# Mutating a nanobody against a Mycobacteroides NlpC/P60 protein

The target is an NlpC/P60 domain-containing protein from Mycobacteroides, and the binder is a nanobody, numbered sequentially along its chain. All structures and binding effects here come from computation, not experiment.

Target sequence: MAAVGSVGGGGGGGGPLSGDLQSRLDQFVSQTAGKVEYAWGGGHDPNRPGMSQGVHDYGVADSFGDYKKQGVDCSGFTRWAYSAVTGNDVLGASTSQSQYSSGSSVSAPRSMDLAFPPSAFSGNGGPHHVQLYVGNGMIAEAPESGQTVRVRPVTPGTVFRRFLSEAA

Starting nanobody: EVQLVESGGGVVQPGGSLRLSCVASRIDLSEFTMAWYRQTPGNQRDWLATIMTTGSTKYADSVKGRFTVSRDNAKNTVYLQMNSLRPEDTALYYCRDHRGYYWGQGTLVTVSS

Modelled complex:
Amino acid sequence: MAAVGSVGGGGGGGGPLSGDLQSRLDQFVSQTAGKVEYAWGGGHDPNRPGMSQGVHDYGVADSFGDYKKQGVDCSGFTRWAYSAVTGNDVLGASTSQSQYSSGSSVSAPRSMDLAFPPSAFSGNGGPHHVQLYVGNGMIAEAPESGQTVRVRPVTPGTVFRRFLSEAA
Amino acid sequence: EVQLVESGGGVVQPGGSLRLSCVASRIDLSEFTMAWYRQTPGNQRDWLATIMTTGSTKYADSVKGRFTVSRDNAKNTVYLQMNSLRPEDTALYYCRDHRGYYWGQGTLVTVSS
Repeated sequence: MAAVGSVGGGGGGGGPLSGDLQSRLDQFVSQTAGKVEYAWGGGHDPNRPGMSQGVHDYGVADSFGDYKKQGVDCSGFTRWAYSAVTGNDVLGASTSQSQYSSGSSVSAPRSMDLAFPPSAFSGNGGPHHVQLYVGNGMIAEAPESGQTVRVRPVTPGTVFRRFLSEAA
Repeated sequence: EVQLVESGGGVVQPGGSLRLSCVASRIDLSEFTMAWYRQTPGNQRDWLATIMTTGSTKYADSVKGRFTVSRDNAKNTVYLQMNSLRPEDTALYYCRDHRGYYWGQGTLVTVSS
């Protein structure tokens, strides 16, 4: 039963974090979803996680004014979540590709695992998007310019990477 | 591999119209913000138009009112309708996923009298 890849009653893998960590994750999600804007390049200040001013892309993101916003991009959001929930800047100023390659592969998701939907692999190289698994089949993400952080169901085919040691 | 294939370019007189198509393989374009760019010889590619997953659109000032971006999810295709074409619109036109790092070969539009 430990090999079962879905969250289920009495089952196995993919269960929640410790109650304390899960509560901090829930609080982080409630404080950011619908409130924090996506900003291209946001969340990559080398000295601290969290919202930062976006940068120019000379295209789509500029048309939404991302370079004038305080916000996060996809990997800046996951970095911020780890810092807010654990108290440590576990992921650092890293890309979705680096986050994908650095984490441990897991078959069943647990809260705080990084999630990489099939659509994130829309080219050569590593994934161009990353989400945060938040429990109960749901992810939180900074999705794209013009939107805020949001919560959505896990897309079928999503793969996961784990960065936290098991905390009972 | 993901492939983005632009088509619909050609030669047209000033004031004419063309519709460009962008068809993808191996990805569902409805899941992506898509954009059109163009490039003239010796210059960087310029952003022209964006269509978001929500259907919202944005345009560069140089094409606003003349170009319309749209999508047809049943055909996995994004379009650029270009009206009131000018000689300055002569360029190689590309579509692209906003998050992607890949360009297609483009489709050539020539506007000449």

The starting design sits across loops and short helical stretches of the target. The binder's framework Trp47 and CDR2 residues Thr50, Met52 and Lys58 cover the target's Gly59, Val60, Ser63 and Phe64. From CDR1, Phe32 touches target Ser119 and Thr33 hydrogen-bonds to target Glu144. CDR3 spreads over target Trp40, Ser122 to Asn124, His128, His129 and Pro143.

Each mutant is made from, and compared with, the best design so far, called the parent sequence.

## T54Y

Briefly, what does T54Y do to predicted binding? It impairs it.

The binder's Thr54, in CDR2, has no steady contact with the target. With tyrosine there, the nanobody has no reliable modelled pose, so the contacts cannot explain the loss. The starting design remains the parent sequence.

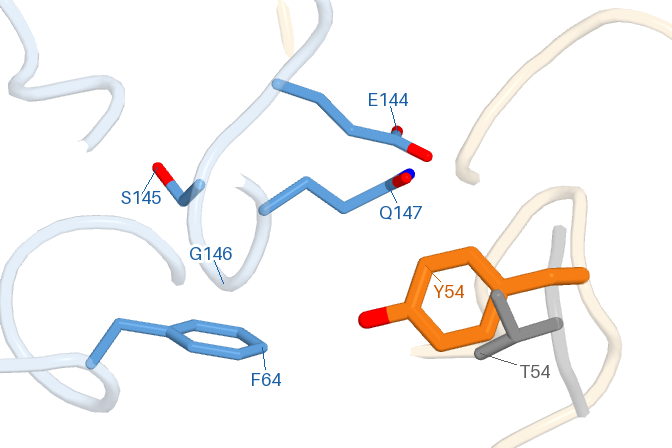
T54Y near target Phe64 and Glu144 to Gln147, with the old side chain gray, the new one orange and target residues blue. The close-ups each come from a single predicted structure, whose polar contacts are dashed; the description keeps to bonds found in a majority of the models.

## T33S

Is T33S a good idea or a bad one? A bad idea here, as predicted binding drops.

The binder's Thr33, in CDR1, hydrogen-bonds to target Glu144. Serine keeps the hydroxyl and gives up a methyl group, yet this mutant's placement is too uncertain to tell whether the bond survives. Threonine stays.

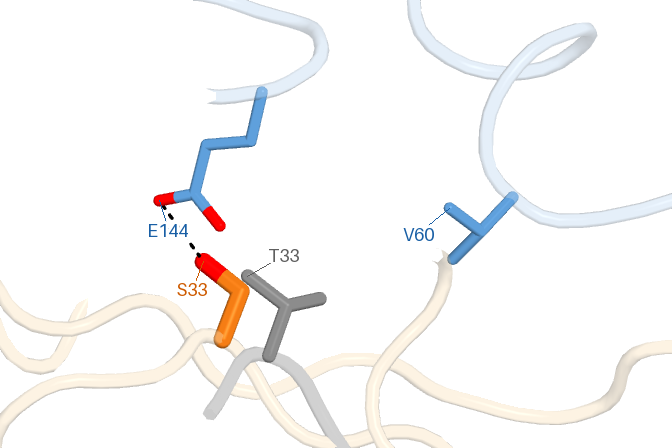
T33S with target Val60 and Glu144.

## T50V

Is the T50V mutant predicted to be a stronger binder than the parent sequence, or a weaker one? A stronger binder.

Valine resembles threonine in shape, with a methyl replacing the hydroxyl. Both rest against target Val60 from this CDR2 position, and the wholly nonpolar side chain probably suits that hydrophobic partner better. The binder's Trp47 now also reaches Val60, and its Arg99 meets target His128. T50V is carried forward.

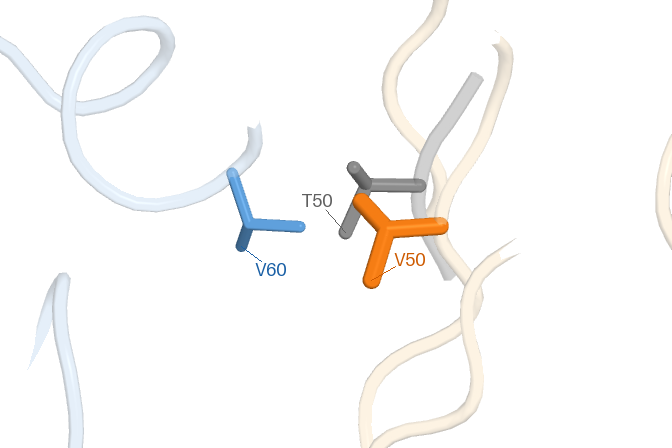
T50V beside target Val60.

## D97N

True or false: D97N would cost the binder some binding. True, binding is predicted to fall.

In the parent sequence, Asp97 of CDR3 hydrogen-bonds to target Ser122 and His128. Asparagine holds no steady contact, suggesting that the charged carboxylate is the better acceptor here. The binder's Phe32 also leaves target Ser122, and its Tyr102 leaves Asn124. New contacts from binder His98 to target Ala61 and Ser145 do not compensate, and aspartate stays.

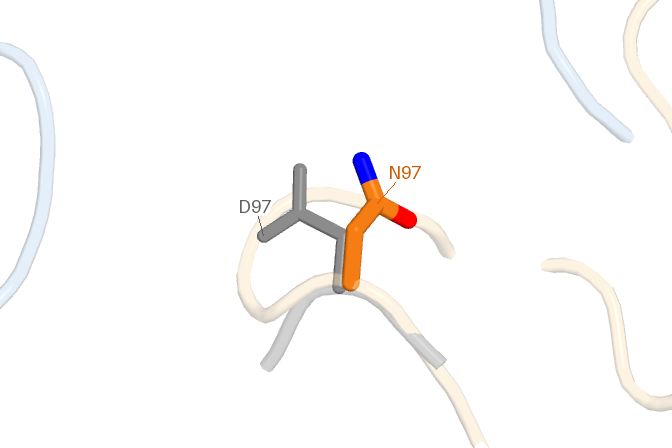
D97N with the old binder laid onto the new pose and no target residue close enough to be drawn.

## V50I

In short, how does V50I affect predicted binding? It impairs it severely.

Isoleucine adds just one carbon to the binder's Val50, but the fit against target Val60 gives way to an uncertain pose. The likely inference is that this spot has little spare room. Valine is kept.

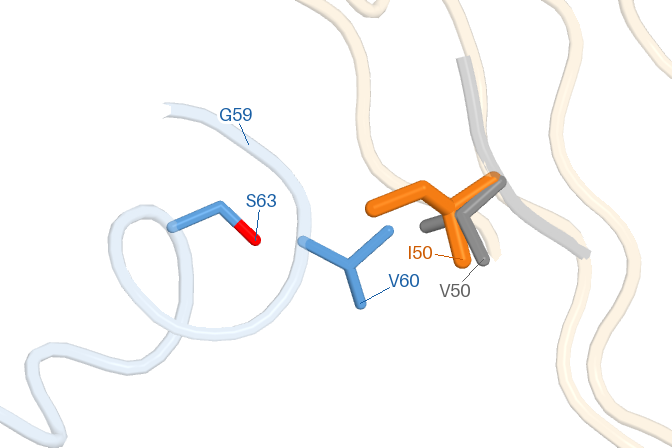
V50I, with the mutant laid onto the earlier design's pose, near target Gly59, Val60 and Ser63.

## R99K

How about R99K, good idea or bad? Neither, really. Predicted binding holds about steady.

The binder's Arg99, in CDR3, lies against target Trp40 and His128 and hydrogen-bonds to His129 and the Pro143 backbone. Lysine keeps all but the Trp40 contact, so either long, positive hydrogen-bond donor seems to serve. Meanwhile, binder Tyr102 shifts from target Asn124 to Ser122. The parent sequence keeps arginine.

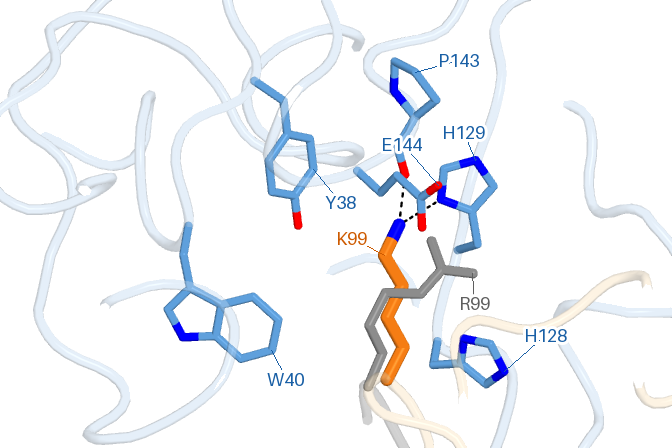
R99K among target Tyr38, Trp40, His128, His129, Pro143 and Glu144.

## F32W

Which better describes the F32W mutant, a stronger binder or a weaker one? A weaker one, by prediction.

The binder's Phe32, in CDR1, touches target Ser119 and Ser122, whereas tryptophan touches Ser119 and His128. Binder Asp97 loses its hydrogen bond to Ser122, and Tyr102 moves there from target Asn124. The larger ring may be crowding its neighbours, and the mutation is dropped.

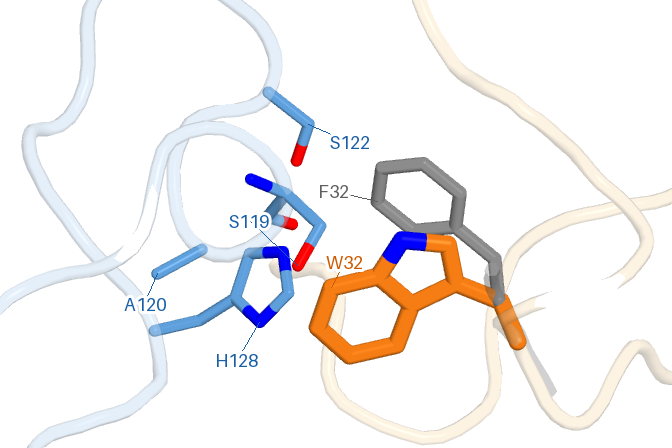
F32W near target Ser119, Ala120, Ser122 and His128.

## K58L

True or false: K58L would weaken binding. True, and the predicted loss is large.

The binder's Lys58, in CDR2, lies against target Ser63 and Phe64. Leucine might seem a natural partner for an aromatic ring, but the mutant finds no dependable pose. Lysine's reach, flexibility or charge may matter, though this mutation cannot separate them. Lys58 stays.

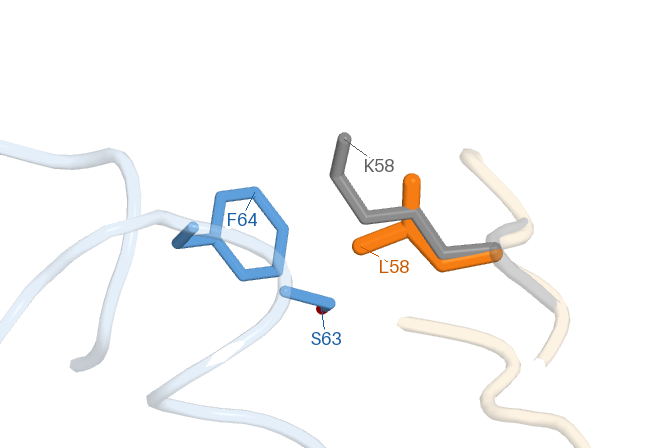
K58L, with the mutant laid onto the earlier design's pose, beside target Ser63 and Phe64.

## V50L

Briefly, what does V50L mean for predicted binding? It impairs it.

Leucine is larger than the binder's Val50 and branches farther from the backbone. Like isoleucine, it leaves the pose uncertain. Taken together, the residues tried here suggest that the space beside target Val60 favors something both small and nonpolar, and valine stays.

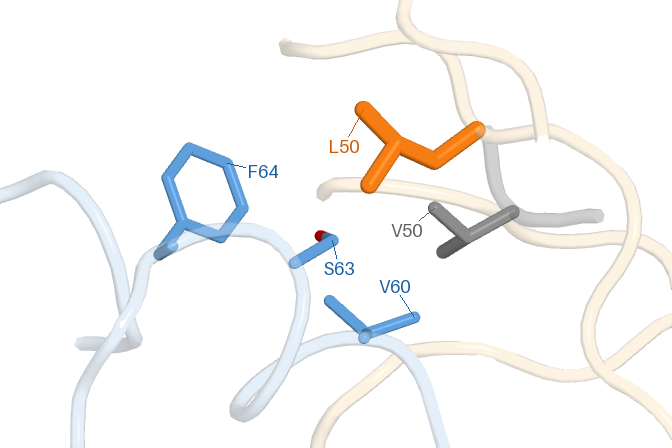
V50L near target Val60, Ser63 and Phe64.

## H98F

Is H98F a good move or a bad one? A very bad one, as predicted binding drops sharply.

The binder's His98, in CDR3, nestles against target Trp40 and Val60. Phenylalanine remains aromatic but is bigger and lacks the ring nitrogens, and no trustworthy pose emerges. Histidine's size or polarity may be needed, so it stays.

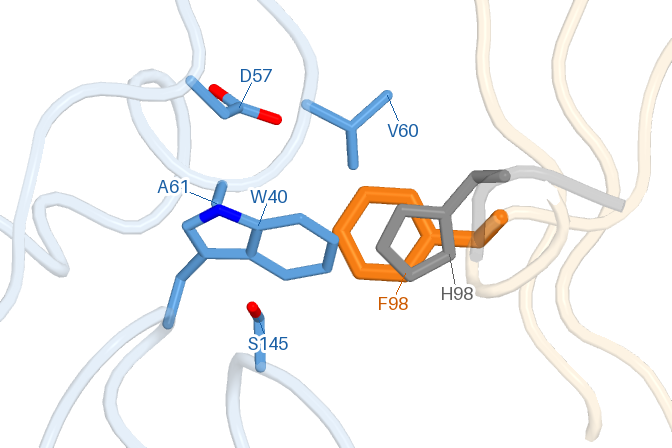
H98F among target Trp40, Asp57, Val60, Ala61 and Ser145.

## T54Y on the T50V background

With Val50 in place, does T54Y make a stronger binder or a weaker one? A much stronger one, by prediction.

Where the binder's Thr54 has no steady contact, tyrosine lies against target Glu144, Gly146 and Gln147 and hydrogen-bonds to the Ser145 backbone. Binder Met52 gains contacts with target Val60 and Ser145, and Thr53 with Glu144. Tyrosine's broad ring and polar tip plausibly suit this stretch.

The same mutation hurts the starting design, which differs only at position 50, so Val50 may settle CDR2 where tyrosine can reach the target. The parent sequence becomes T50V/T54Y.

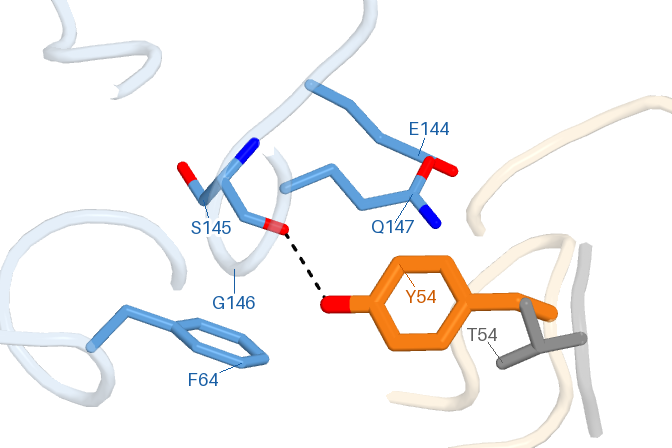
T54Y with target Phe64, Glu144, Ser145, Gly146 and Gln147.

## H98V

True or false: H98V would cost the binder some of its hold. True, with a large predicted loss.

The binder's His98 meets both target Trp40 and Val60, while valine only grazes Val60. Neighbouring binder Arg99 loses Trp40 too. Since a larger and a smaller nonpolar residue both fare badly, the site appears to need histidine's particular shape or polarity. His98 is retained.

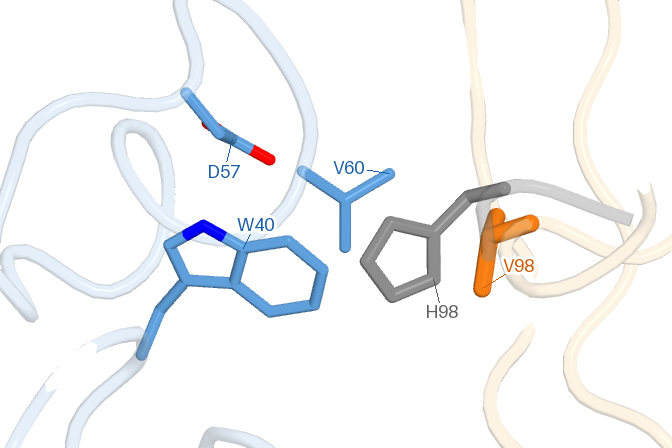
H98V near target Trp40, Asp57 and Val60.

## M52K

What does M52K do to predicted binding? It greatly impairs it.

The binder's Met52, in CDR2, now spans target Val60, Phe64, Glu144 and Ser145. Lysine could in principle pair with the glutamate, but the mutant has no settled pose. Putting a charge against Val60 and Phe64 is probably too costly. Methionine stays.

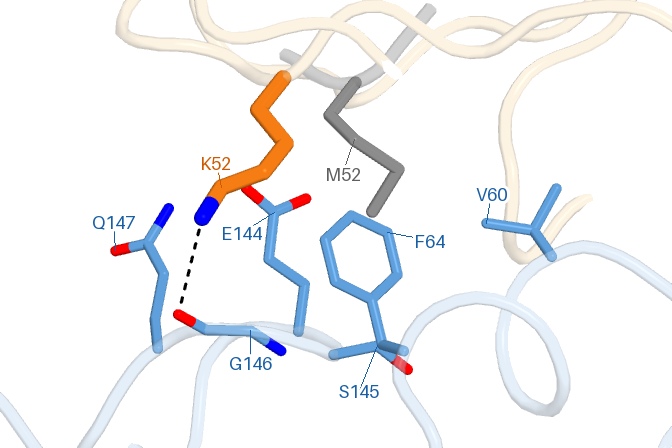
M52K among target Val60, Phe64 and Glu144 to Gln147.

## Y101R

Good idea or bad: Y101R? Neither, as predicted binding barely moves.

In this parent sequence, Tyr101 of CDR3 only brushes target Gln97, and arginine does the same. So light a contact seems to leave little to gain or lose. Tyrosine stays.

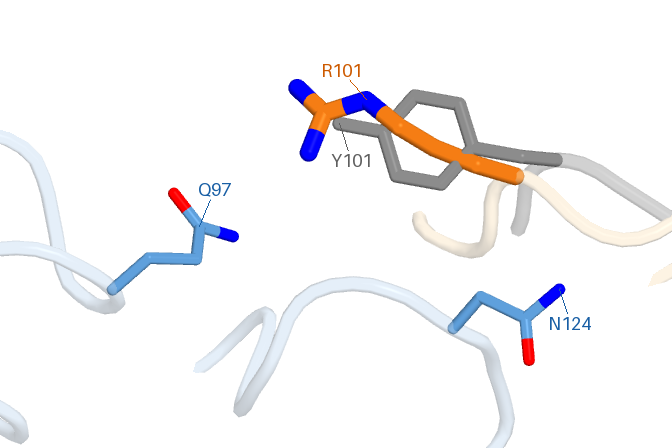
Y101R near target Gln97 and Asn124.

## F32I

Is the F32I mutant expected to bind more strongly than the parent sequence, or more weakly? More strongly.

The binder's Phe32 touches target Ser119 and Ser122, yet isoleucine has no steady contact in this model. Binder Ile27 picks up Ser119, while Arg99 loses target Trp40. These contacts do not readily explain the gain, though tryptophan's poorer showing hints that less bulk helps here. The parent sequence becomes F32I/T50V/T54Y.

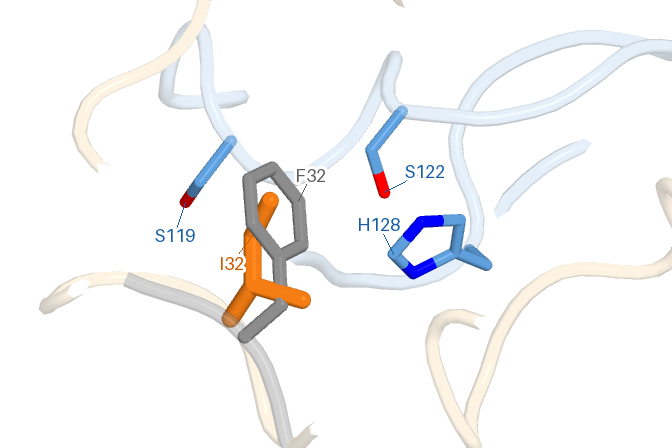
F32I near target Ser119, Ser122 and His128.

## T33S on the F32I/T50V/T54Y background

True or false: T33S would cost this parent sequence some binding. False; it is predicted to gain.

The binder's Ser33 keeps threonine's hydrogen bond to target Glu144. Elsewhere, binder Ile27 meets target Ser122, Ile32 meets Ser119, and the Val2 backbone hydrogen-bonds to Asn124. Losing the methyl may let CDR1 settle closer in this setting. The mutation is harmful in the starting design, and which intervening change reverses that is unknown. T33S is carried forward.

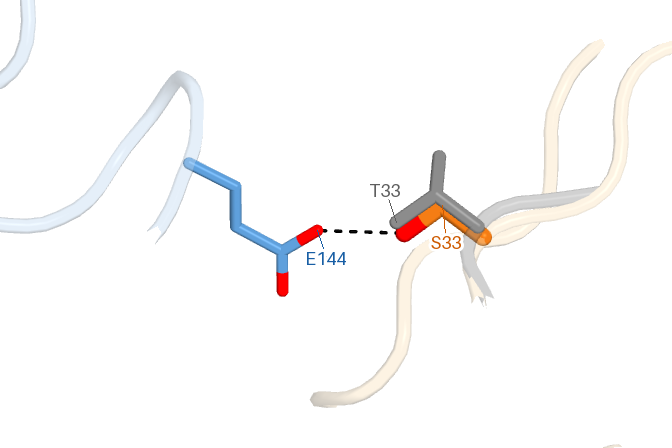
T33S beside target Glu144.

## Y101T

Briefly, how does Y101T change predicted binding? It has essentially no effect.

The binder's Tyr101 now rests on target Gln97 and His128 and hydrogen-bonds to Gln97, whereas threonine has no steady contact. Binder Ile27 and Asp97 lose target Ser122, and Ile32 loses Ser119. Possibly in compensation, Ile27 reaches target Pro118, Tyr102 touches Gly123, and Arg99 bonds to the Pro143 backbone. The parent sequence is unchanged.

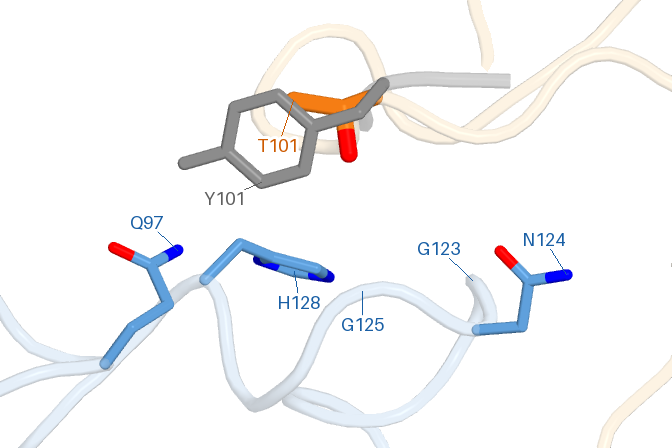
Y101T near target Gln97, Gly123, Asn124, Gly125 and His128.

## Y101S

Is Y101S a good idea or a bad one? Neither, really; binding is expected to hold.

Serine also gives up the contacts that binder Tyr101 makes with target Gln97 and His128, this time with no gains elsewhere. Those contacts therefore seem to contribute little, even though they include a hydrogen bond. Tyrosine remains.

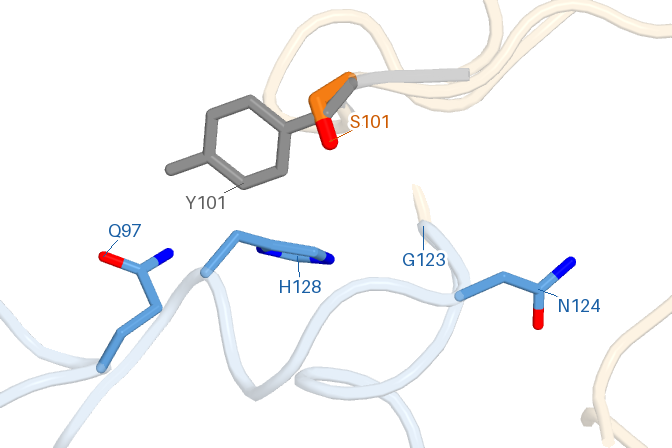
Y101S near target Gln97, Gly123, Asn124 and His128.

## What this target wants from a binder

The best design is F32I/T33S/T50V/T54Y. It has a confidently modelled interface and is predicted to bind far better than the starting nanobody.

Final sequence: EVQLVESGGGVVQPGGSLRLSCVASRIDLSEISMAWYRQTPGNQRDWLAVIMTYGSTKYADSVKGRFTVSRDNAKNTVYLQMNSLRPEDTALYYCRDHRGYYWGQGTLVTVSS

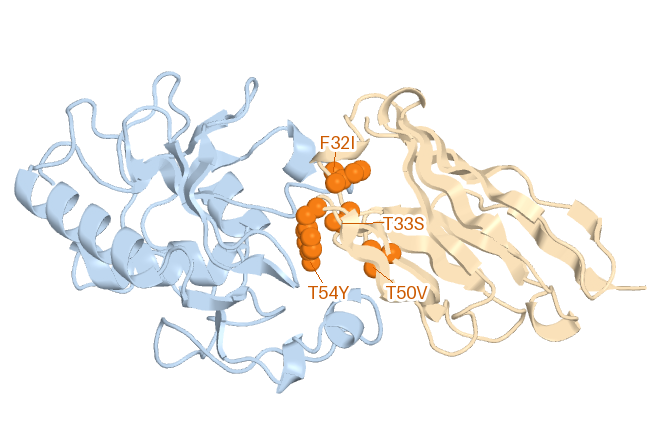
The whole final complex, with the target pale blue, the binder pale orange and side chains that differ from the start as orange spheres.

The predictions favor a close, largely nonpolar fit around the target's Val60 and Phe64. On the binder, that means a small valine at 50, an uncharged methionine at 52 and a long lysine at 58. With Val50 present, tyrosine at 54 extends the interface over target Glu144 to Gln147 and brings the largest predicted gain.

In the binder's CDR3, they favor histidine at 98 against target Trp40 and Val60, and aspartate at 97 for hydrogen bonds to Ser122 and His128. Position 99 accepts arginine or lysine, and 101 tolerates every replacement tried. In CDR1, they favor isoleucine at 32 and, with the other mutations in place, serine at 33 facing target Glu144.

The predictions argue against extra bulk at binder positions 32 and 50, a positive charge at 52, leucine at 58, asparagine at 97, and phenylalanine or valine at 98. They also warn against judging a mutation on one background, since T54Y and T33S each hurt the starting design and help a later one.